The target was a MalT-like TPR region domain-containing protein from sordariomyceta, and the sequence used may be a single domain of it.

Target sequence: MAQSSEAVRYSQGNKNIGAARDFPWEHAVPQNRFWDDLPFTVGRNFLSLFGADEQPPPSFDDAQSGALSKTEKLQLLLKILRERLATKEADAAPQTFYDVDYEAWNKTWLAIAGIQHELGDAAEEETLRMLIERRKDPSNLSHLHSLCGVLLNQGRYREAETSEVAVREWLDGKLGRESPQALAARRMIAQAVWMQGRRAEAEQLMEEVGRIIERTADDSPYAVYRDQQREMTDELWEKLRKEDDG

The starting design was a 65-residue minibinder: MPKTNSQILRYLLRYVPISRKTRRQIRRMLEFVAKLGEEGYEDLAAESLERFVEVILKQVKRENS

Folding the sequences together gives this model.
Amino acid sequence: MAQSSEAVRYSQGNKNIGAARDFPWEHAVPQNRFWDDLPFTVGRNFLSLFGADEQPPPSFDDAQSGALSKTEKLQLLLKILRERLATKEADAAPQTFYDVDYEAWNKTWLAIAGIQHELGDAAEEETLRMLIERRKDPSNLSHLHSLCGVLLNQGRYREAETSEVAVREWLDGKLGRESPQALAARRMIAQAVWMQGRRAEAEQLMEEVGRIIERTADDSPYAVYRDQQREMTDELWEKLRKEDDG
Amino acid sequence: MPKTNSQILRYLLRYVPISRKTRRQIRRMLEFVAKLGEEGYEDLAAESLERFVEVILKQVKRENS
């Protein structure tokens, strides 16, 4: 899922206390400040690449890791990913990694994009545009959603709006209008619209977000997010009014 | 040792005094993300579960304060 200003962080208090059964798609996260401070998707996308039969990636739990800055740790992860790509390309020759194992290729590049994002690396946009262009499922708009976050951060509001409308429609269909992800897409559209000067339209969009939040049925799995979604919506309004005051 | 979000939630169900409402919310979310993962939306399931743990831990803290 997209790496936006609303990205979810890894939870506090992540301790193994019981024998609860894991889902096959879950990945354990080292419990330290480095991993706790990353957006969830950045950490998960990196950690998911390594199977049980492979050399484990750095956890950054040891004393030697204490000497590395956050930037140095991110650069090490990126180096590991680039070496992984080189190995996979060599193993696939004379075919390409893409041709042999699209899923692994896509996951590896998505992890690279996440690290590029955390580093503030301008190459993030190029990586995301490649992922979009080469996707095998044209209906999957997760990479486009990530690109919209980049576009918003750069002030490219019209392009962000156009792209995120498509993402919103996709998320509405996959998860429902009441999902946190679909609500986030609506807030991103409202931000883009507001920053283009279309304030009345942005207000209508934000009122729609509020209406969806309040009308979510109590028996919906999404009802538990109501307070969180209110807070996120209020925080966006505070941000937008503050920027407009300049 | 690293932990998963489902392990955290199952710990809450088994060992922590939480309200009937909170127990229902946890069980319902675990069922929801299990179905989402079975339908092939593993990334969305994982993100949804992470968002839920963030919210539910705050709720449990309030119930036990």
């Amino acid at each position: 899922m997209a790496q936006s200003s609303e990205a979810v962080r890894y939870s506090q208090g992540n301790k193994n206390i019981g024998a609860a059964r894991d889902f096959p798609w879950e990945h354990a996260v080292p419990q330290n400040r480095f991993w706790d401070d990353l957006p969830f998707t950045v950490g998960r996308n990196f950690l998911s690449l390594f199977g049980a039969d492979e050399q484990p990636p750095p956890s950054f739990d040891d004393a030697q890791s204490g000497a590395l800055s956050k930037t140095e740790k991110l650069q090490l992860l990126l180096k590991i990913l680039r070496e992984r790509l080189a190995t996979k390309e060599a193993d696939a020759a004379p075919q390409t990694f893409y041709d042999v194992d699209y899923e692994a290729w896509n996951k590896t590049w998505l992890a690279i994009a996440g690290i590029q994002h955390e580093l503030g690396d301008a190459a993030e946009e190029e990586t995301l545009r490649m992922l979009i262009e080469r996707r095998k499922d044209p209906s999957n708009l997760s990479h486009l959603h990530s690109l919209c976050g980049v576009l918003l951060n750069q002030g490219r509001y019209r392009e962000a709006e156009t792209s995120e409308v498509a993402v919103r429609e996709w998320l509405d269909g996959k998860l429902g209008r009441e999902s946190p992800q679909a609500l986030a897409a609506r807030r991103m559209i409202a931000q883009a619209v507001w920053m283009q000067g279309r304030r009345a339209e942005a207000e209508q969009l934000m009122e729609e977000v509020g209406r969806i939040i309040e009308r979510t049925a109590d028996d919906s799995p999404y009802a538990v997010y109501r307070d969180q979604q209110r807070e996120m919506t209020d925080e966006l309004w505070e941000k937008l009014r503050k920027e407009d005051d300049g | 040792m690293p932990k998963t979000n489902s392990q955290i939630l199952r710990y809450l169900l088994r060992y922590v005094p939480i309200s009937r409402k909170t127990r229902r919310q946890i069980r319902r979310m675990l069922e929801f993300v299990a179905k989402l993962g079975e339908e092939g939306y593993e990334d969305l399931a994982a993100e949804s579960l992470e968002r839920f743990v963030e919210v539910i831990l705050k709720q449990v803290k309030r119930e036990n304060s």

The site had two main patches. One centred on the target's loop residues Asp22, Phe23, Trp25 and Glu26, with helical Phe40 and Arg44 alongside. The other included target Lys174, Leu175, Gln181 and the stretch from Asp219 to Gln228. The binder's first helix met the loop, while its second and third helices spanned both patches.

All structures and outcomes were computed, not measured, with effects on binding assessed from the interfaces of predicted complexes. Each round mutated the best design so far, called the parent.

## Round 1: R10M/F32N

R10M/F32N was predicted to be strongly damaging. Binder Phe32 had rested against target Pro221 and Tyr222, whereas asparagine hydrogen-bonded to target Gln181, and the pose shifted. Binder Arg10 had only grazed the target, and methionine found no stable contact. Lost hydrophobic packing at position 32 was a plausible cause.

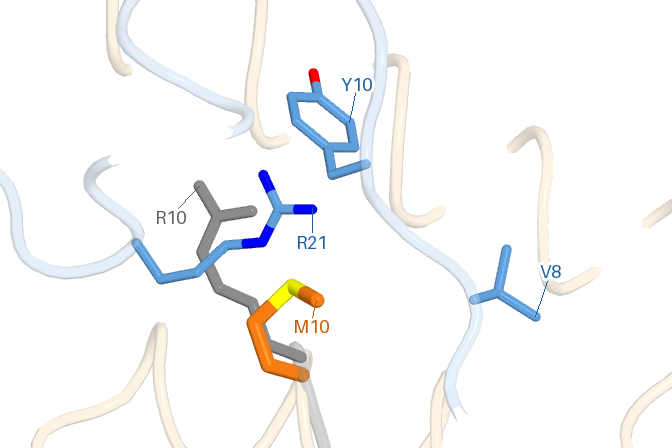
R10M near target Val8, Tyr10 and Arg21, with the old binder laid onto the new pose, the old side chain gray, the new one orange and target residues blue. Dashes in these pictures mark polar contacts in a single prediction; the text counts only contacts that most of the models share.

## Round 2: K3D/I8V/A45L

K3D/I8V/A45L was predicted to be severely deleterious, and the variant could not be placed reliably. In the parent, Ala45 lay against target Trp25, while Lys3 and Ile8 made little or no contact. Leucine may have been too bulky beside the indole ring.

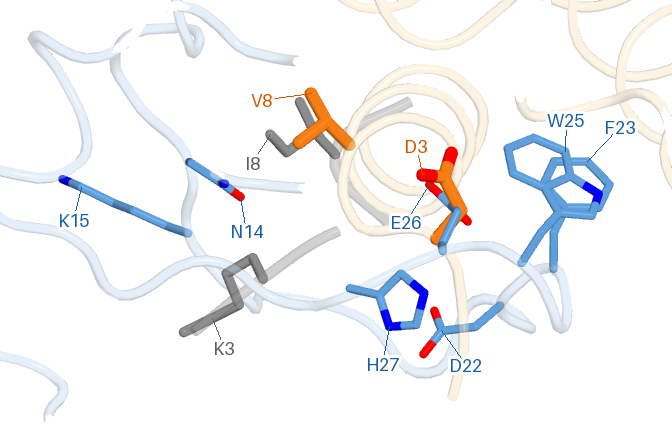
K3D and I8V laid onto the parent's pose, with target Asp22, Phe23, Trp25 and Glu26.

## Round 3: K3S/R28N/A46S

K3S/R28N/A46S was predicted to be damaging. Shortening binder Arg28 removed its hydrogen bond to the backbone of target Asp219. Binder Ala46 had fitted among target Trp25, Phe40 and Arg44, but the more polar serine kept only Trp25. Either loss could have mattered, while binder position 3 stayed peripheral.

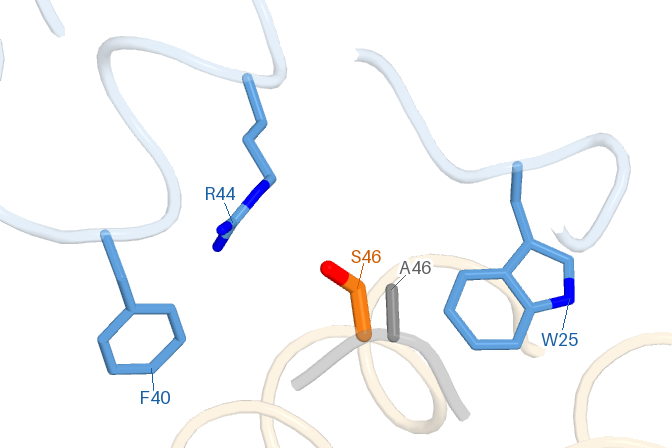
A46S with target Trp25, Phe40 and Arg44.

## Round 4: E42I/E47L

The pair E42I/E47L was predicted to be deleterious. Binder Ile42 met target Trp25 as the glutamate had. Binder Leu47 reached target Phe40 but gave up the hydrogen bond to target Gln181, suggesting that extra nonpolar contact did not repay the lost polar one.

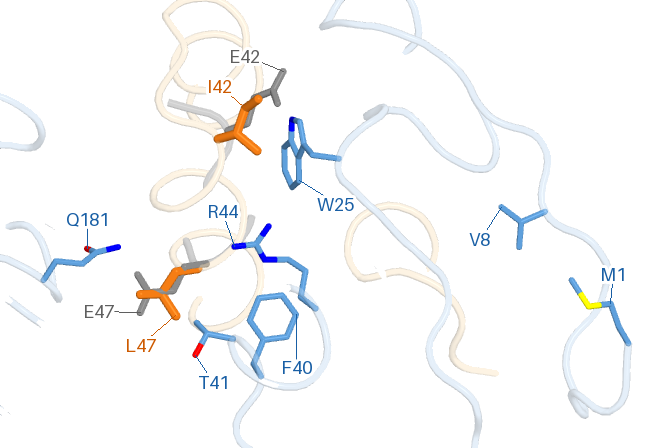
E42I and E47L with target Trp25, Phe40, Arg44 and Gln181.

## Round 5: M1F/A34K/R51S

M1F/A34K/R51S was predicted to be damaging. Binder Arg51 had lain across target Pro180 and Tyr225, but serine reached only the tyrosine, and the pose moved. Binder Lys34 retained alanine's contact with target Phe23, and the first residue stayed unengaged. The shorter reach at binder position 51 may have contributed.

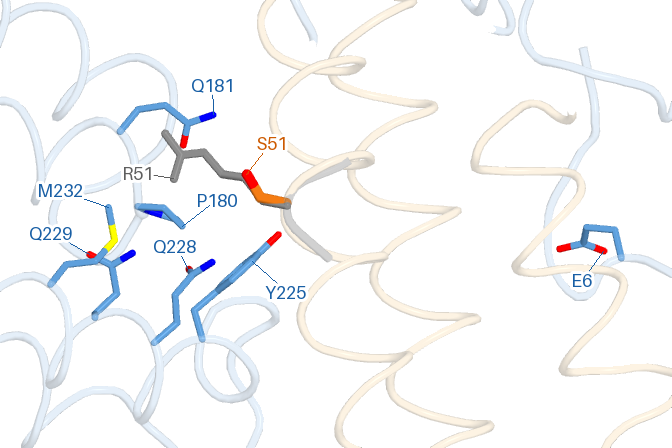
R51S with target Pro180, Tyr225 and Gln228.

## Round 6: P2W/E50I/Q59M

Together, P2W/E50I/Q59M were predicted to be deleterious. Binder Pro2 had covered target Ala28, Val29 and Pro30, none of which tryptophan held. Binder Ile50 kept target Phe40 and added Val8 and Tyr10, while binder Met59 settled against target Val224. These gains apparently did not offset the loss of the proline's packing or the glutamate's charge.

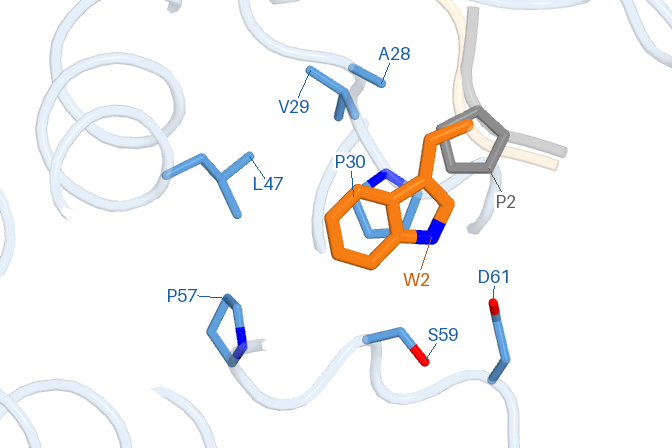
P2W with target Ala28, Val29 and Pro30.

## Round 7: L44P/F52M

L44P/F52M was predicted to be advantageous and became the parent. Binder Pro44 kept leucine's contact with target Leu175, and binder Met52 held target Val224 but released Tyr225. Elsewhere, binder Ser6 gained a hydrogen bond to target Asp22, while binder Ser48 lost one to target Gln181. Proline often fits near the start of a helix, as here in the third, but the contacts did not clearly explain the gain.

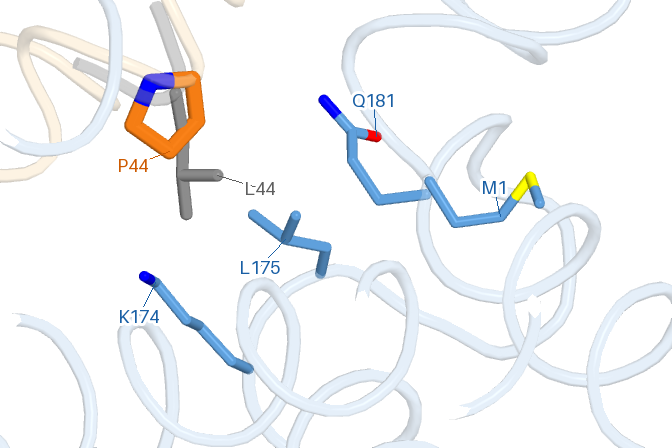
L44P with target Lys174, Leu175 and Gln181.

## Round 8: Q7I/R51K

Q7I/R51K was predicted to be strongly deleterious, leaving no trustworthy pose. The parent's Gln7 had brushed target Arg21 and Asp22, and its Arg51 had covered target Pro180 and Tyr225. Isoleucine may have suited the charged loop poorly, though the two mutations could not be separated.

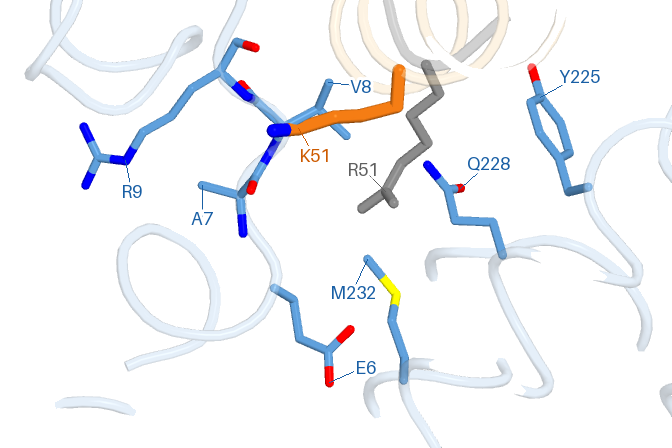
R51K laid onto the parent's pose, with target Val8, Tyr225 and Gln228.

## Round 9: S6K/Y41Q/Q59L

S6K/Y41Q/Q59L was predicted to be severely damaging, and the binder's placement became uncertain. Binder Ser6 had hydrogen-bonded to target Asp22 and Glu26, a close fit that lysine probably could not reproduce. The mutations also removed the binder Tyr41 ring, which had leaned on target Lys174. Binder Gln59 had been marginal.

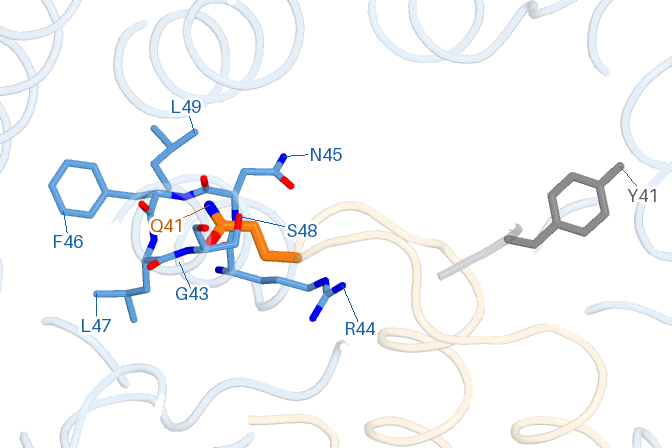
Y41Q laid onto the parent's pose, with target Arg44, Asn45 and Phe46.

## Round 10: I8L/L36I

I8L/L36I was predicted to be strongly damaging, with no dependable pose. In the parent, Ile8 rested on target Tyr10 and Leu36 skimmed target Leu175. Both mutations merely moved a side-chain branch, and these modest contacts did not explain so large an effect.

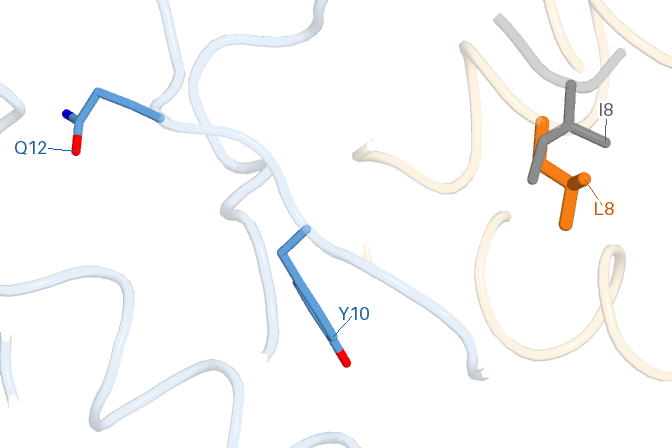
I8L with target Tyr10 and Gln12.

## Round 11: D43E/R51L

D43E/R51L was predicted to be beneficial, and both mutations were carried forward. Binder Leu51 kept target Pro180 and Tyr225 and added Gln228. Binder Glu43 lost aspartate's salt bridge to target Arg44, while binder Gln7 regained a hydrogen bond to target Asp22. Leucine may have matched the proline and tyrosine rings better than a charged side chain, although it was not tested alone.

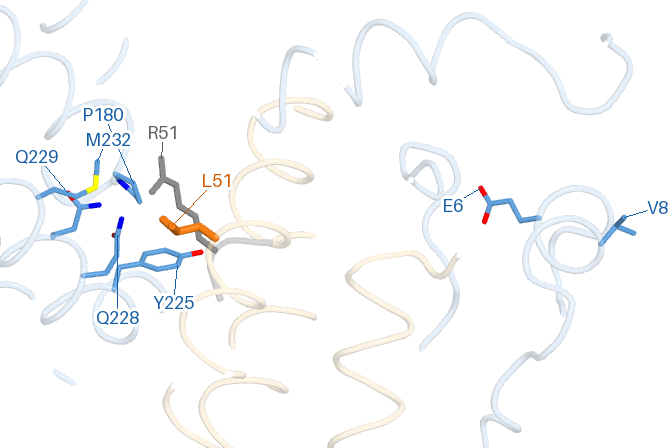
R51L with target Pro180, Tyr225 and Gln228.

## Round 12: S6Q/A45G/M52I

S6Q/A45G/M52I was predicted to be severely deleterious and gave no reliable complex. Binder Ser6 had hydrogen-bonded to target Glu26, while binder Ala45 and Met52 had met target Trp25 and Val224, respectively. Glutamine may have crowded the loop, and glycine both removes a methyl group and tends to loosen a helix.

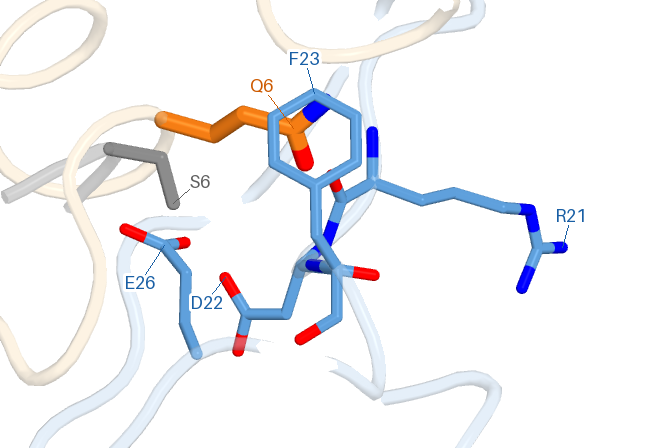
S6Q laid onto the parent's pose, with target Asp22, Phe23 and Glu26.

## Round 13: M29E/M52F

M29E/M52F was predicted to be strongly deleterious. Binder Met29 had covered target Pro221 and Tyr225, but glutamate scarcely reached the tyrosine. Binder Phe52 added target Tyr225, yet the pose shifted and binder Phe32 lost its packing against target Pro221 and Tyr222. Placing a charge against this nonpolar surface was the likelier problem.

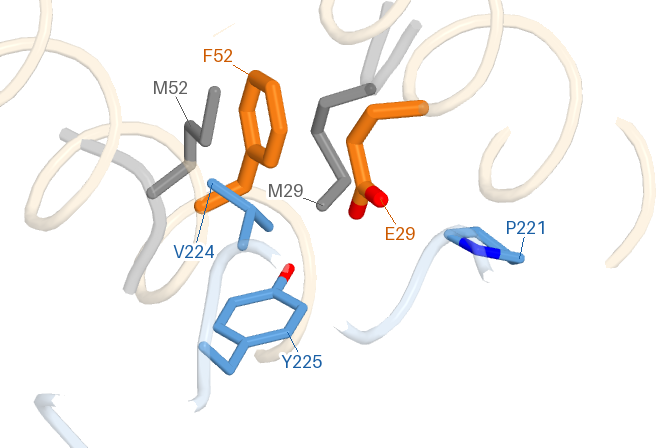
M29E and M52F with target Pro221, Val224 and Tyr225.

## Round 14: R14K/P44L/M52F

R14K/P44L/M52F was predicted to be damaging. Binder position 14 stayed off the interface, Leu44 still met target Leu175, and Phe52 added target Tyr225. Binder Arg28 and Met29 both lost their packing against target Pro221, perhaps outweighing new polar contacts elsewhere. The result agreed with round 7, whose mutations it reversed.

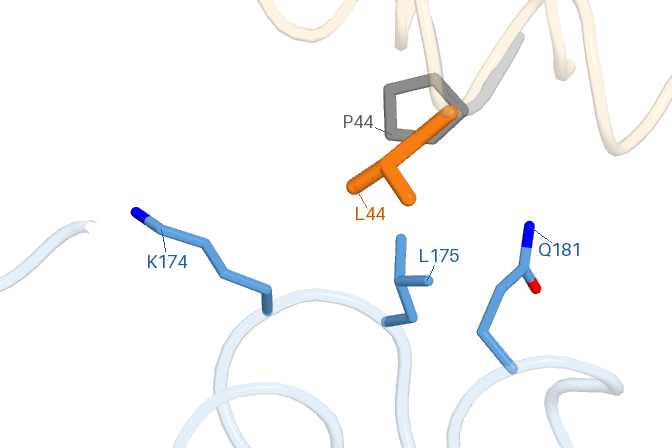
P44L with target Lys174, Leu175 and Gln181.

## Round 15: M1L/P2T/R10Y

The combination M1L/P2T/R10Y was predicted to be severely damaging. The first two positions kept their contacts. In this parent, Arg10 hydrogen-bonded to the backbone of target Arg21, whereas tyrosine only grazed target Gln12. Binder Gln7 also lost its bond to target Asp22, suggesting a poorer polar attachment for the first helix.

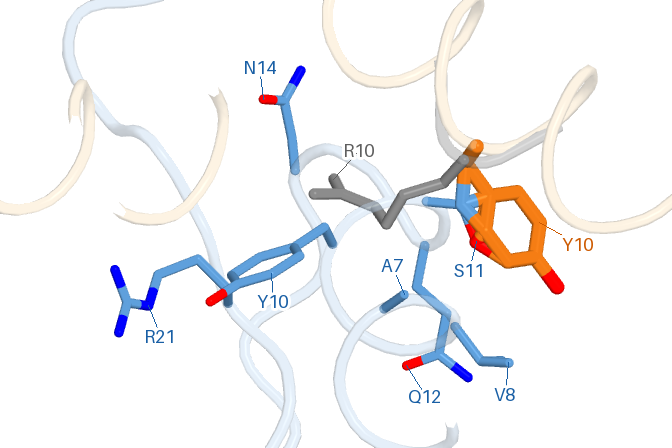
R10Y with target Tyr10, Gln12 and Arg21.

## Round 16: A46L/L51A

A46L/L51A was predicted to be strongly damaging, and no convincing pose emerged. Leucine may have overfilled the space that binder Ala46 occupied among target Trp25, Phe40 and Arg44. Alanine was probably too short to replace binder Leu51 across target Pro180, Tyr225 and Gln228.

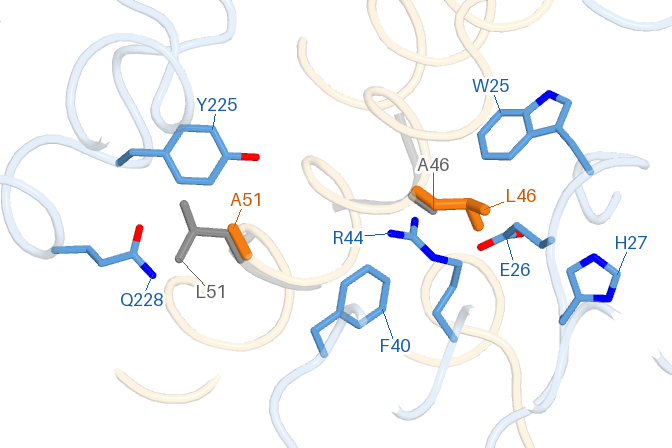
A46L and L51A with target Trp25, Phe40, Arg44, Tyr225 and Gln228.

## Round 17: F32I/M52F/V55A

F32I/M52F/V55A was predicted to be advantageous and was kept. Binder Ile32 only brushed target Pro221 and Tyr222, where phenylalanine had packed, but binder Phe52 now spanned target Pro221, Val224 and Tyr225. Binder Ala55 retained target Val224 and Gln228. The pose shifted, and binder Gln25 gained hydrogen bonds to the backbones of target Asp218 and Ser220, while binder Arg28 lost its bond to target Asp219. Since M52F had also appeared in two rejected variants, its value probably depended on context, with the smaller neighbours perhaps making room for the ring.

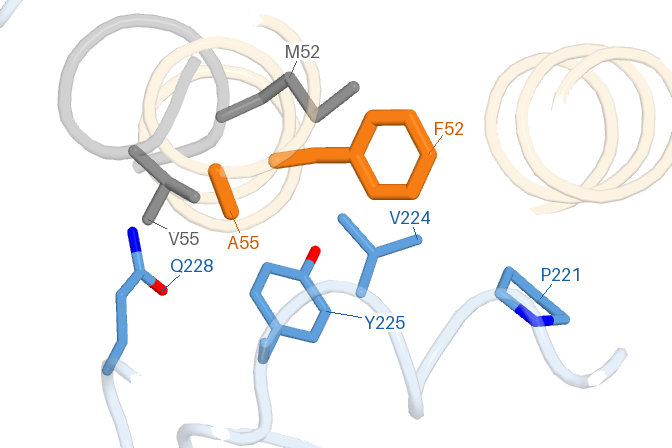
V55A and M52F with target Pro221, Val224, Tyr225 and Gln228.

## The final design and what the target wants

The round 17 design was the best overall. It was predicted to be far better than the start, and its interface was modelled with confidence. It carried F32I/D43E/L44P/R51L/V55A, with position 52 back at phenylalanine.

Final sequence: MPKTNSQILRYLLRYVPISRKTRRQIRRMLEIVAKLGEEGYEEPAAESLELFVEAILKQVKRENS

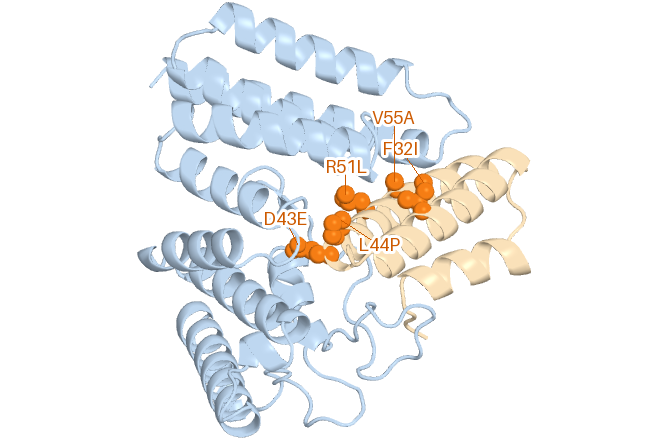
The whole final complex, with the target pale blue, the binder pale orange and the side chains that differ from the start as orange spheres.

No mutation was tested alone, so preferences at single positions remain inferences. Around target Phe23 and Trp25, the predictions favored close nonpolar packing from binder Leu30, Val33, Ala34 and Leu49, with alanine at positions 45 and 46. Along the adjoining loop they favored polar binder residues: a small Ser6 bonded to target Glu26, Gln7 to the target backbone, and Arg10 paired with target Asp22.

Across target Pro180, Pro221, Val224 and Tyr225, the predictions favored a hydrophobic binder surface of Met29, Leu51 and Phe52, accompanied by the smaller Ile32 and Ala55. Hydrogen bonds bordered it, from binder Gln25 to the target backbone and from binder Glu47 and Ser48 to target Gln181. Binder Tyr41 lay against target Lys174, and Pro44 was retained near the start of the third helix.

The predictions disfavored variants that enlarged binder Ser6, replaced Ala45 or Ala46, put charged or polar residues at 29 or 32, or cut position 51 down to serine or alanine. They also went against variants that traded the polar side chains at binder positions 7, 10 or 47 for more hydrophobic ones.